The target was the PRD domain-containing protein of Loigolactobacillus rennini.

Target sequence: MTNDDIMASPDIKKMIADAKYPSRTKQVFNFTLIEMKKKQLRPTHTQLLVLANHLSEMVTRSNEHQQLTAVDPKLFDQVSRSAMEIAEKVTNKIGDLAESEKYVLSIHFEAAKQKA

Starting nanobody, numbered sequentially along the chain: QVQLQESGGGLVQAGGSLRLSCAASGRTFSLHVMGWFRQAPGKEREFVAAIFFFGIPTKYVDSVKGRFTISRDNSKNTVYLEMNSLKPEDTAVYYCGAPSYSGGGVDSPSAYRYWGQGTQVTVSS

Backbone model:
Amino acid sequence: MTNDDIMASPDIKKMIADAKYPSRTKQVFNFTLIEMKKKQLRPTHTQLLVLANHLSEMVTRSNEHQQLTAVDPKLFDQVSRSAMEIAEKVTNKIGDLAESEKYVLSIHFEAAKQKA
Amino acid sequence: QVQLQESGGGLVQAGGSLRLSCAASGRTFSLHVMGWFRQAPGKEREFVAAIFFFGIPTKYVDSVKGRFTISRDNSKNTVYLEMNSLKPEDTAVYYCGAPSYSGGGVDSPSAYRYWGQGTQVTVSS
Repeated sequence: MTNDDIMASPDIKKMIADAKYPSRTKQVFNFTLIEMKKKQLRPTHTQLLVLANHLSEMVTRSNEHQQLTAVDPKLFDQVSRSAMEIAEKVTNKIGDLAESEKYVLSIHFEAAKQKA
Repeated sequence: QVQLQESGGGLVQAGGSLRLSCAASGRTFSLHVMGWFRQAPGKEREFVAAIFFFGIPTKYVDSVKGRFTISRDNSKNTVYLEMNSLKPEDTAVYYCGAPSYSGGGVDSPSAYRYWGQGTQVTVSS
């Protein structure tokens, strides 16, 4: 399935359209799909819907200057380097986010490496 | 937007086991993390365990590590708490909770917006 096919999906389009900041969420989601493809991740449709919703919430926190409370990084020790690299790039693309955001986001990419 | 319903509580002798369930309905995409909390009479609601959407990571309060296991079945929108080697101090009303935002503060009741009605667990000595 191509990134264009994913972006055309009615469920994905609706999730993005219903976001508080649809344009920025769409931008971030597309960027994220490109980074996932570079790492040859093959997320399921359900994983993509969950990811789209999570990205919309990150965009909202960024735009509204909200900070996620800190998480213990040791909870995420088993997350692969490749999953954390994508999470860091996406978190930095969004900007103005607490460092804890990359840890929580990384589980989406780790799950996409494994059969869910 | 989210409704939670706990079940599986009861009376059990010390050393026994119980399995709690928390069925979620409504907008379940926002349930990137779910938590179990408990409240004994005269005490504040305290953290027990949390699990993220994909089954990992998990977090436990120290007093239950090795005895309790949190799990989730997303096809049933249900989170479980398997409680083994139960002790009288585990006696409490157990609540499942869901936050309205992702991440952070998973061990704080103030981070959770949606709660079930609670299920009573009583462990006799």

All structures and binding effects here were computed rather than measured, and may be mistaken.

The F54S variant of the nanobody was predicted to bind far less tightly than the starting design, which served as the template. In CDR2, F54 had rested against target residues V50, I107, H108 and A111. Serine left the binder without a reliable pose, probably because a small polar group could not cover this largely nonpolar patch.

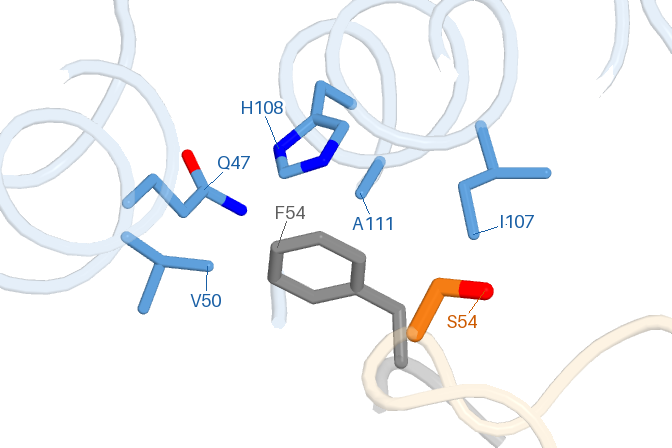
F54S laid onto the earlier pose, with the old side chain gray, the new one orange and target residues Q47, V50, I107, H108 and A111 blue. In every panel, a dashed line is a polar contact in that particular model; a bond that most other predictions lack is treated as absent in the text.

F54L was evaluated next, and predicted binding was again much weaker than the template's. Leucine kept the position hydrophobic, yet the binder could not be placed with confidence. This suggested that the patch needed the size or flat shape of the ring as well.

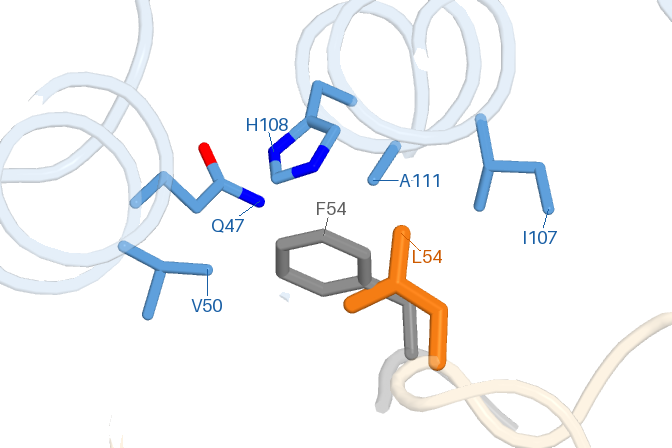
F54L beside target residues V50, I107, H108 and A111.

With G103I, the binder's modelled hold on the target was essentially unchanged. The CDR3 glycine had made no consistent contact, whereas isoleucine reached the target's L68 and V104. The added packing brought no clear benefit, and the change was not kept.

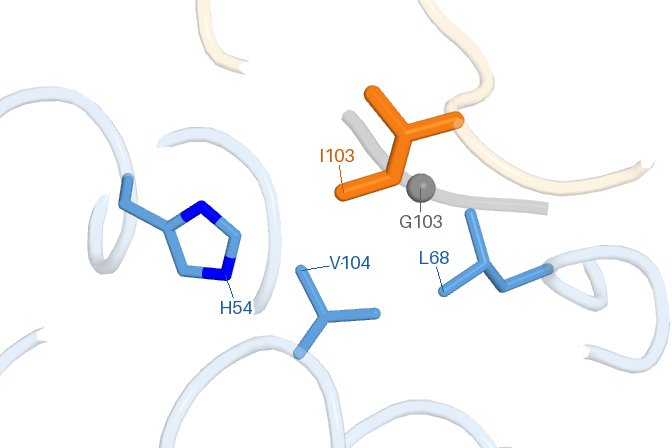
G103I with target residues H54, L68 and V104.

The P57M variant was expected to bind far less tightly than the template. P57 in CDR2 had lain against the target's L75 and F76, and methionine yielded no dependable pose. Proline restricts the backbone, so its replacement may have cost the loop its shape along with a compact contact.

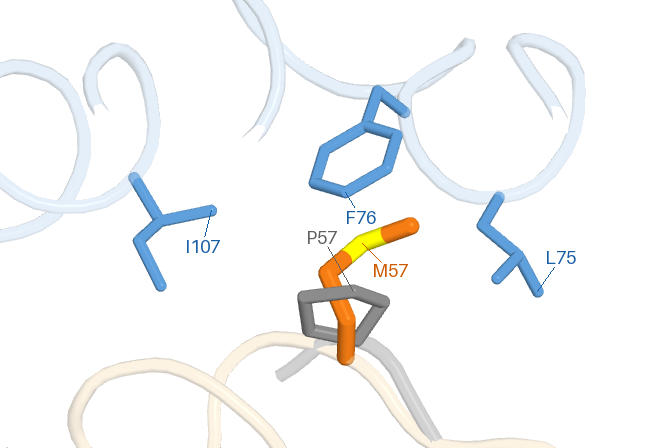
P57M laid onto the earlier pose, near target residues L75, F76 and I107.

On evaluation, F29M gave stronger predicted binding and became the new template. In CDR1, phenylalanine had touched the target's M15, L49 and V50. Methionine lay against target N53 instead, and the neighbouring binder residue S30 gained a hydrogen bond to that asparagine. A flexible side chain may have let the loop settle closer to this polar partner.

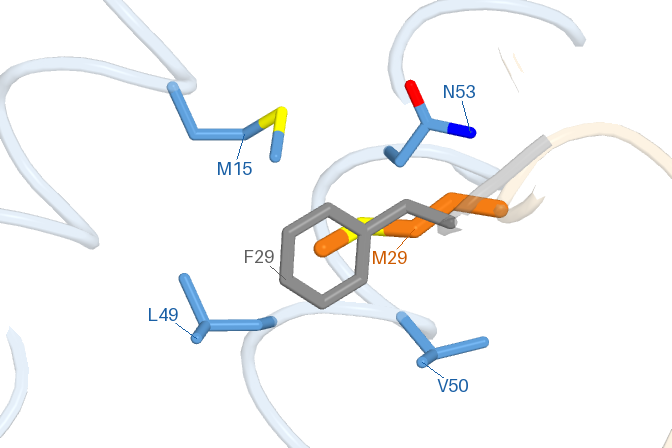
F29M among target residues M15, L49, V50 and N53.

With R27N, the computed hold stayed about the same, and the template was retained. The CDR1 arginine had formed a salt bridge with target E57, which asparagine only grazed. The bridge apparently contributed little overall, as can happen when charged groups give up water to pair.

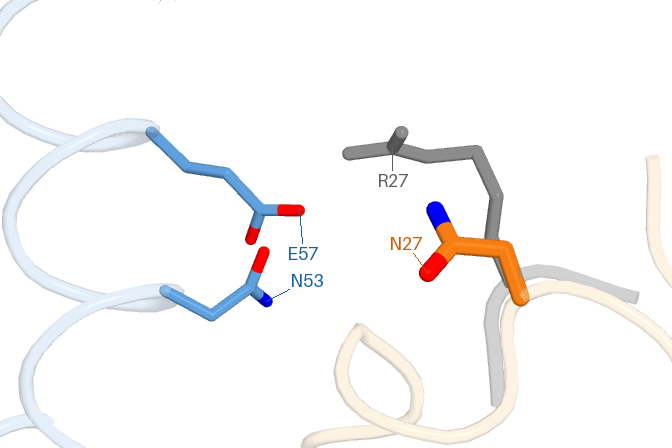
R27N near target residues N53 and E57.

The F54S variant, now built on the template carrying M29, was again predicted to bind far less tightly. Removing the ring from the target's V50, I107, H108 and A111 left no trustworthy pose. The gain in CDR1 evidently could not offset this loss in CDR2.

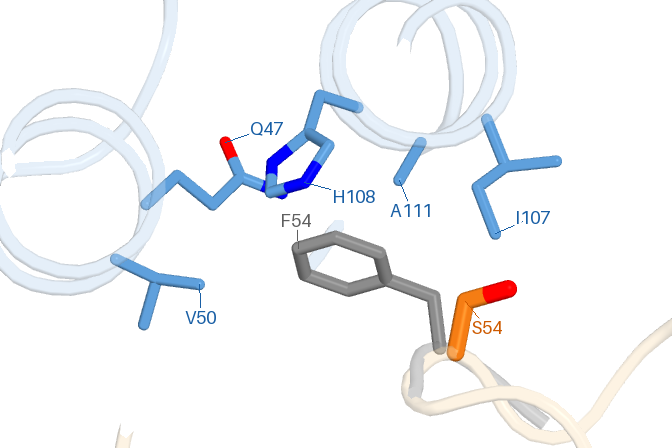
F54S with target residues Q47, V50, I107, H108 and A111.

F54R was evaluated, and its modelled binding was much weaker than the template's. Arginine still reached the target's I107 and A111 but lost V50 and H108, although binder F53 picked up the contact with H108. A charged, flexible side chain was probably a poor substitute for a ring on this surface.

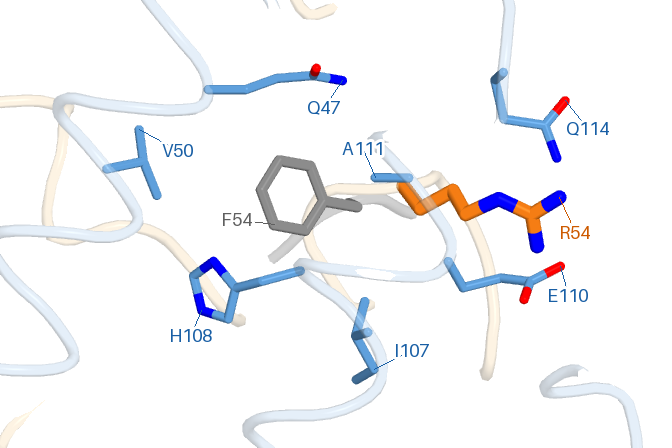
F54R among target residues including V50, I107, H108, E110 and A111.

With Y101N, the predicted hold tightened, and the change joined M29 in the template. The CDR3 tyrosine had hydrogen-bonded to target E57 and pressed against E57, R61 and L68. Asparagine only brushed the target's R61, Q66, Q67, L68 and T69. These lighter contacts did not explain the gain.

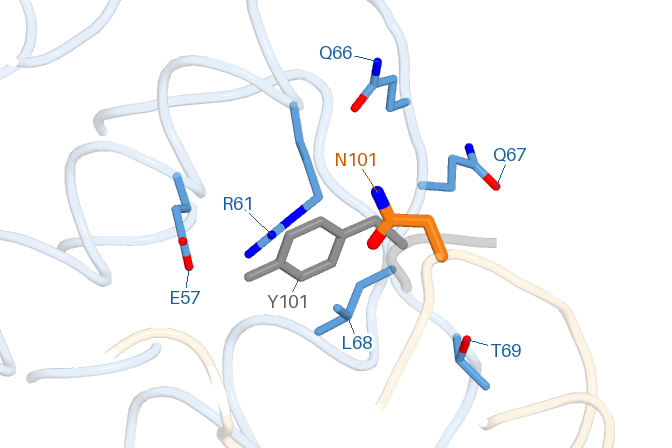
Y101N with target residues E57, R61, Q66, Q67, L68 and T69.

The F54A variant was computed to bind far less tightly than this new template. Alanine lost the target's V50 and H108 and scarcely reached I107 and A111. Binder F53 gained contacts with target I107 and H108, and binder P57 with I107, but these neighbours seemingly could not replace the missing ring.

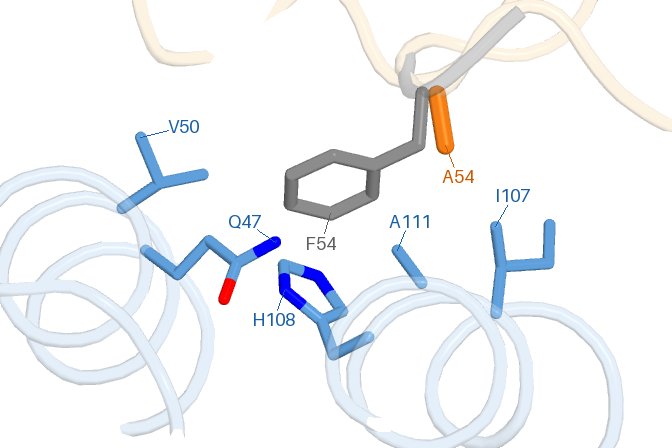
F54A beside target residues V50, I107, H108 and A111.

Evaluation of F52L gave much weaker predicted binding than the template. This CDR2 phenylalanine had sat against the target's F76 and I107, and no convincing pose emerged with leucine. The smaller, branched side chain may have filled the space poorly or missed an aromatic interaction with F76.

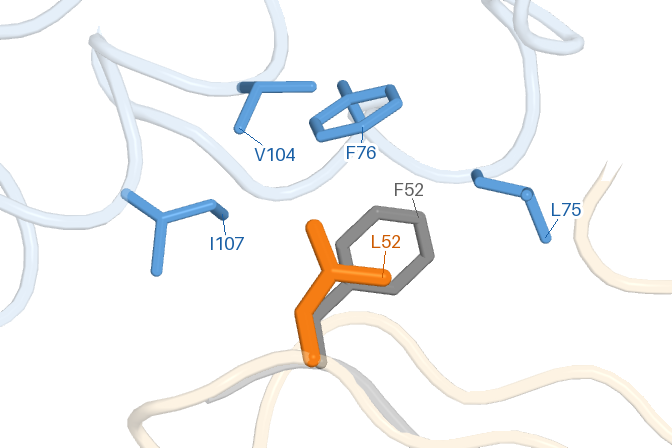
F52L near target residues L75, F76, V104 and I107.

With F53L, the modelled hold loosened, though less severely. Both phenylalanine and leucine touched target V50, so the contacts alone did not account for the loss. The broader ring may simply have covered the valine better, and it stayed in the template.

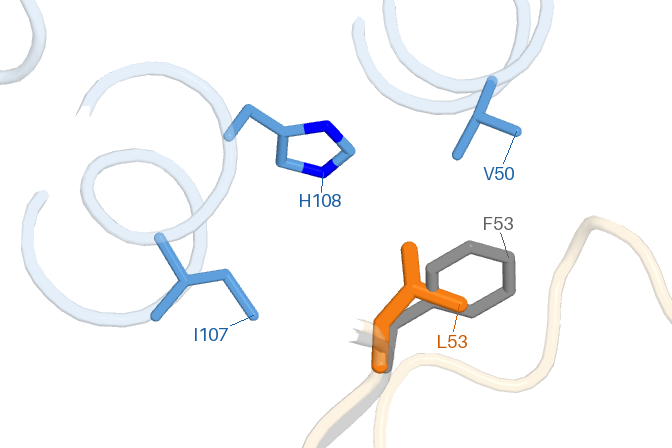
F53L with target residues V50, I107 and H108.

The S30Q variant was predicted to bind far less tightly than the template. Serine had hydrogen-bonded to the target's N53 and E57. Glutamine kept only the bond to E57, and binder R27 lost its salt bridge to that residue. Since R27N had given up the bridge at little cost, the lost N53 bond or the extra bulk seemed the likelier cause.

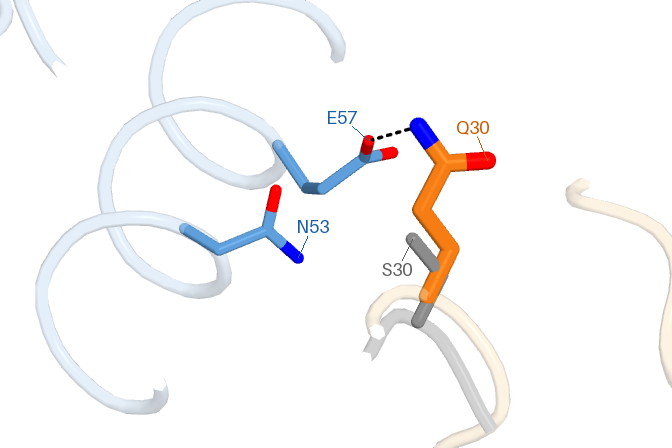
S30Q beside target residues N53 and E57.

When S102K was evaluated, the binder was expected to bind about as strongly as the template. The CDR3 serine had only skimmed target T69, and lysine found no lasting partner. With little apparently lost or gained, the change was not carried forward.

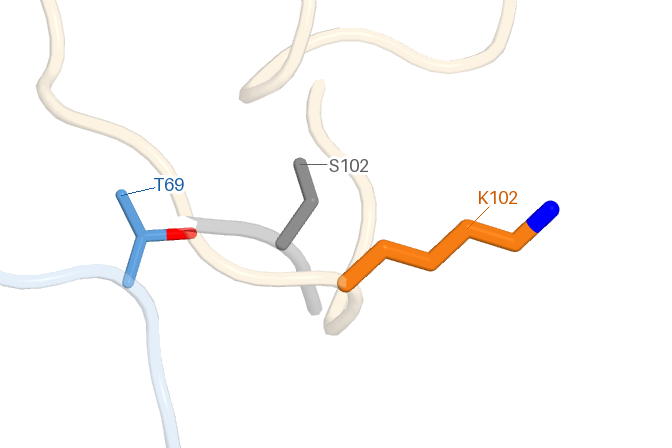
S102K near target residue T69.

With K59V, the computed hold loosened, so the template kept its CDR2 lysine. Both side chains touched target L75, leaving the cause uncertain. Lysine has a long hydrocarbon stem beneath its charge, which may have lain along the leucine better than the short valine could.

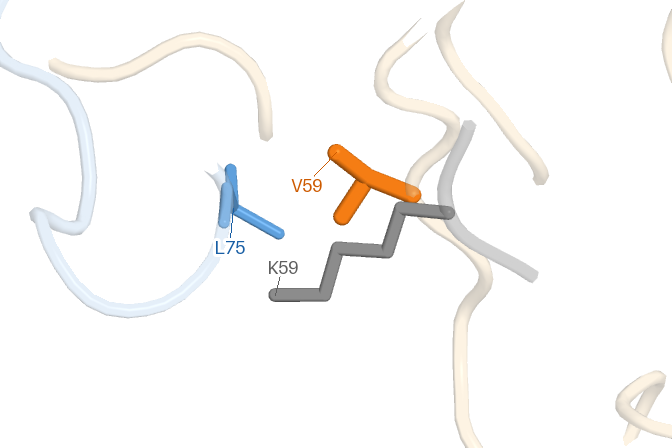
K59V beside target residue L75.

The S102P variant was predicted to bind more tightly than the template, and the change was kept. Where serine had hardly reached target T69, proline nestled against L68 and V104. Elsewhere, binder H32 left target V104 to rest on target H54 and hydrogen-bond to E57. Binder F54 added a contact with target Q47, while binder R27 lost its salt bridge to E57. Unlike lysine at this position, proline may have both supplied compact packing and steadied CDR3 in a favourable shape.

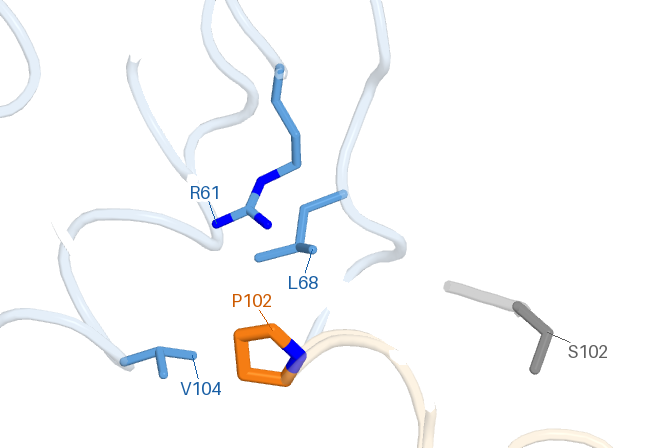
S102P, with the old binder laid onto the new pose, near target residues R61, L68 and V104.

The best design overall combined F29M, Y101N and S102P. It had a confidently modelled interface and was predicted to bind far better than the starting nanobody.

Final sequence: QVQLQESGGGLVQAGGSLRLSCAASGRTMSLHVMGWFRQAPGKEREFVAAIFFFGIPTKYVDSVKGRFTISRDNSKNTVYLEMNSLKPEDTAVYYCGAPSNPGGGVDSPSAYRYWGQGTQVTVSS

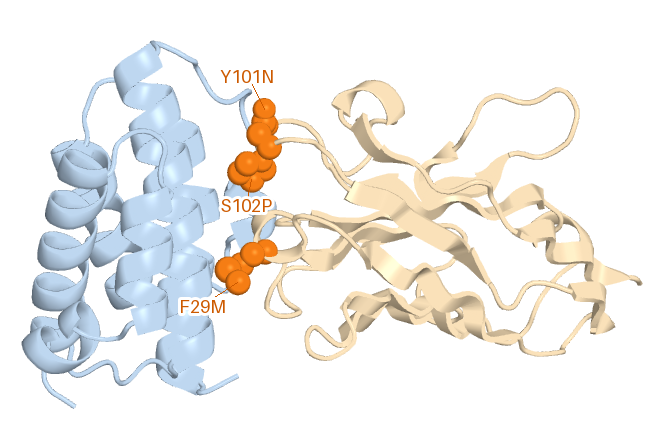
The whole final complex, with the target pale blue, the binder pale orange and the side chains that differ from the start as orange spheres.

The predictions favoured a binder built around an aromatic CDR2 facing the target's nonpolar helical surface. In the final design, binder F54 covered target Q47, V50, I107, H108 and A111, while F52 met L75, F76 and I107, and F53 met V50. Leucine fell short of phenylalanine at each of these positions. Nearby, the binder did better with proline than methionine at 57, and with lysine than valine at 59.

In CDR1, the models favoured a flexible methionine at 29, which finally lay against target M15, L49, V50 and N53, and a small serine at 30 bonding to target N53 and E57. In CDR3, they preferred asparagine to tyrosine at 101, beside target L68, and proline at 102, against L68 and V104. The changes tried at binder positions 27 and 103 made little difference. By these predictions, the changes most to avoid were removing the ring at 52 or 54, replacing proline 57 with a flexible chain, and lengthening the side chain at 30.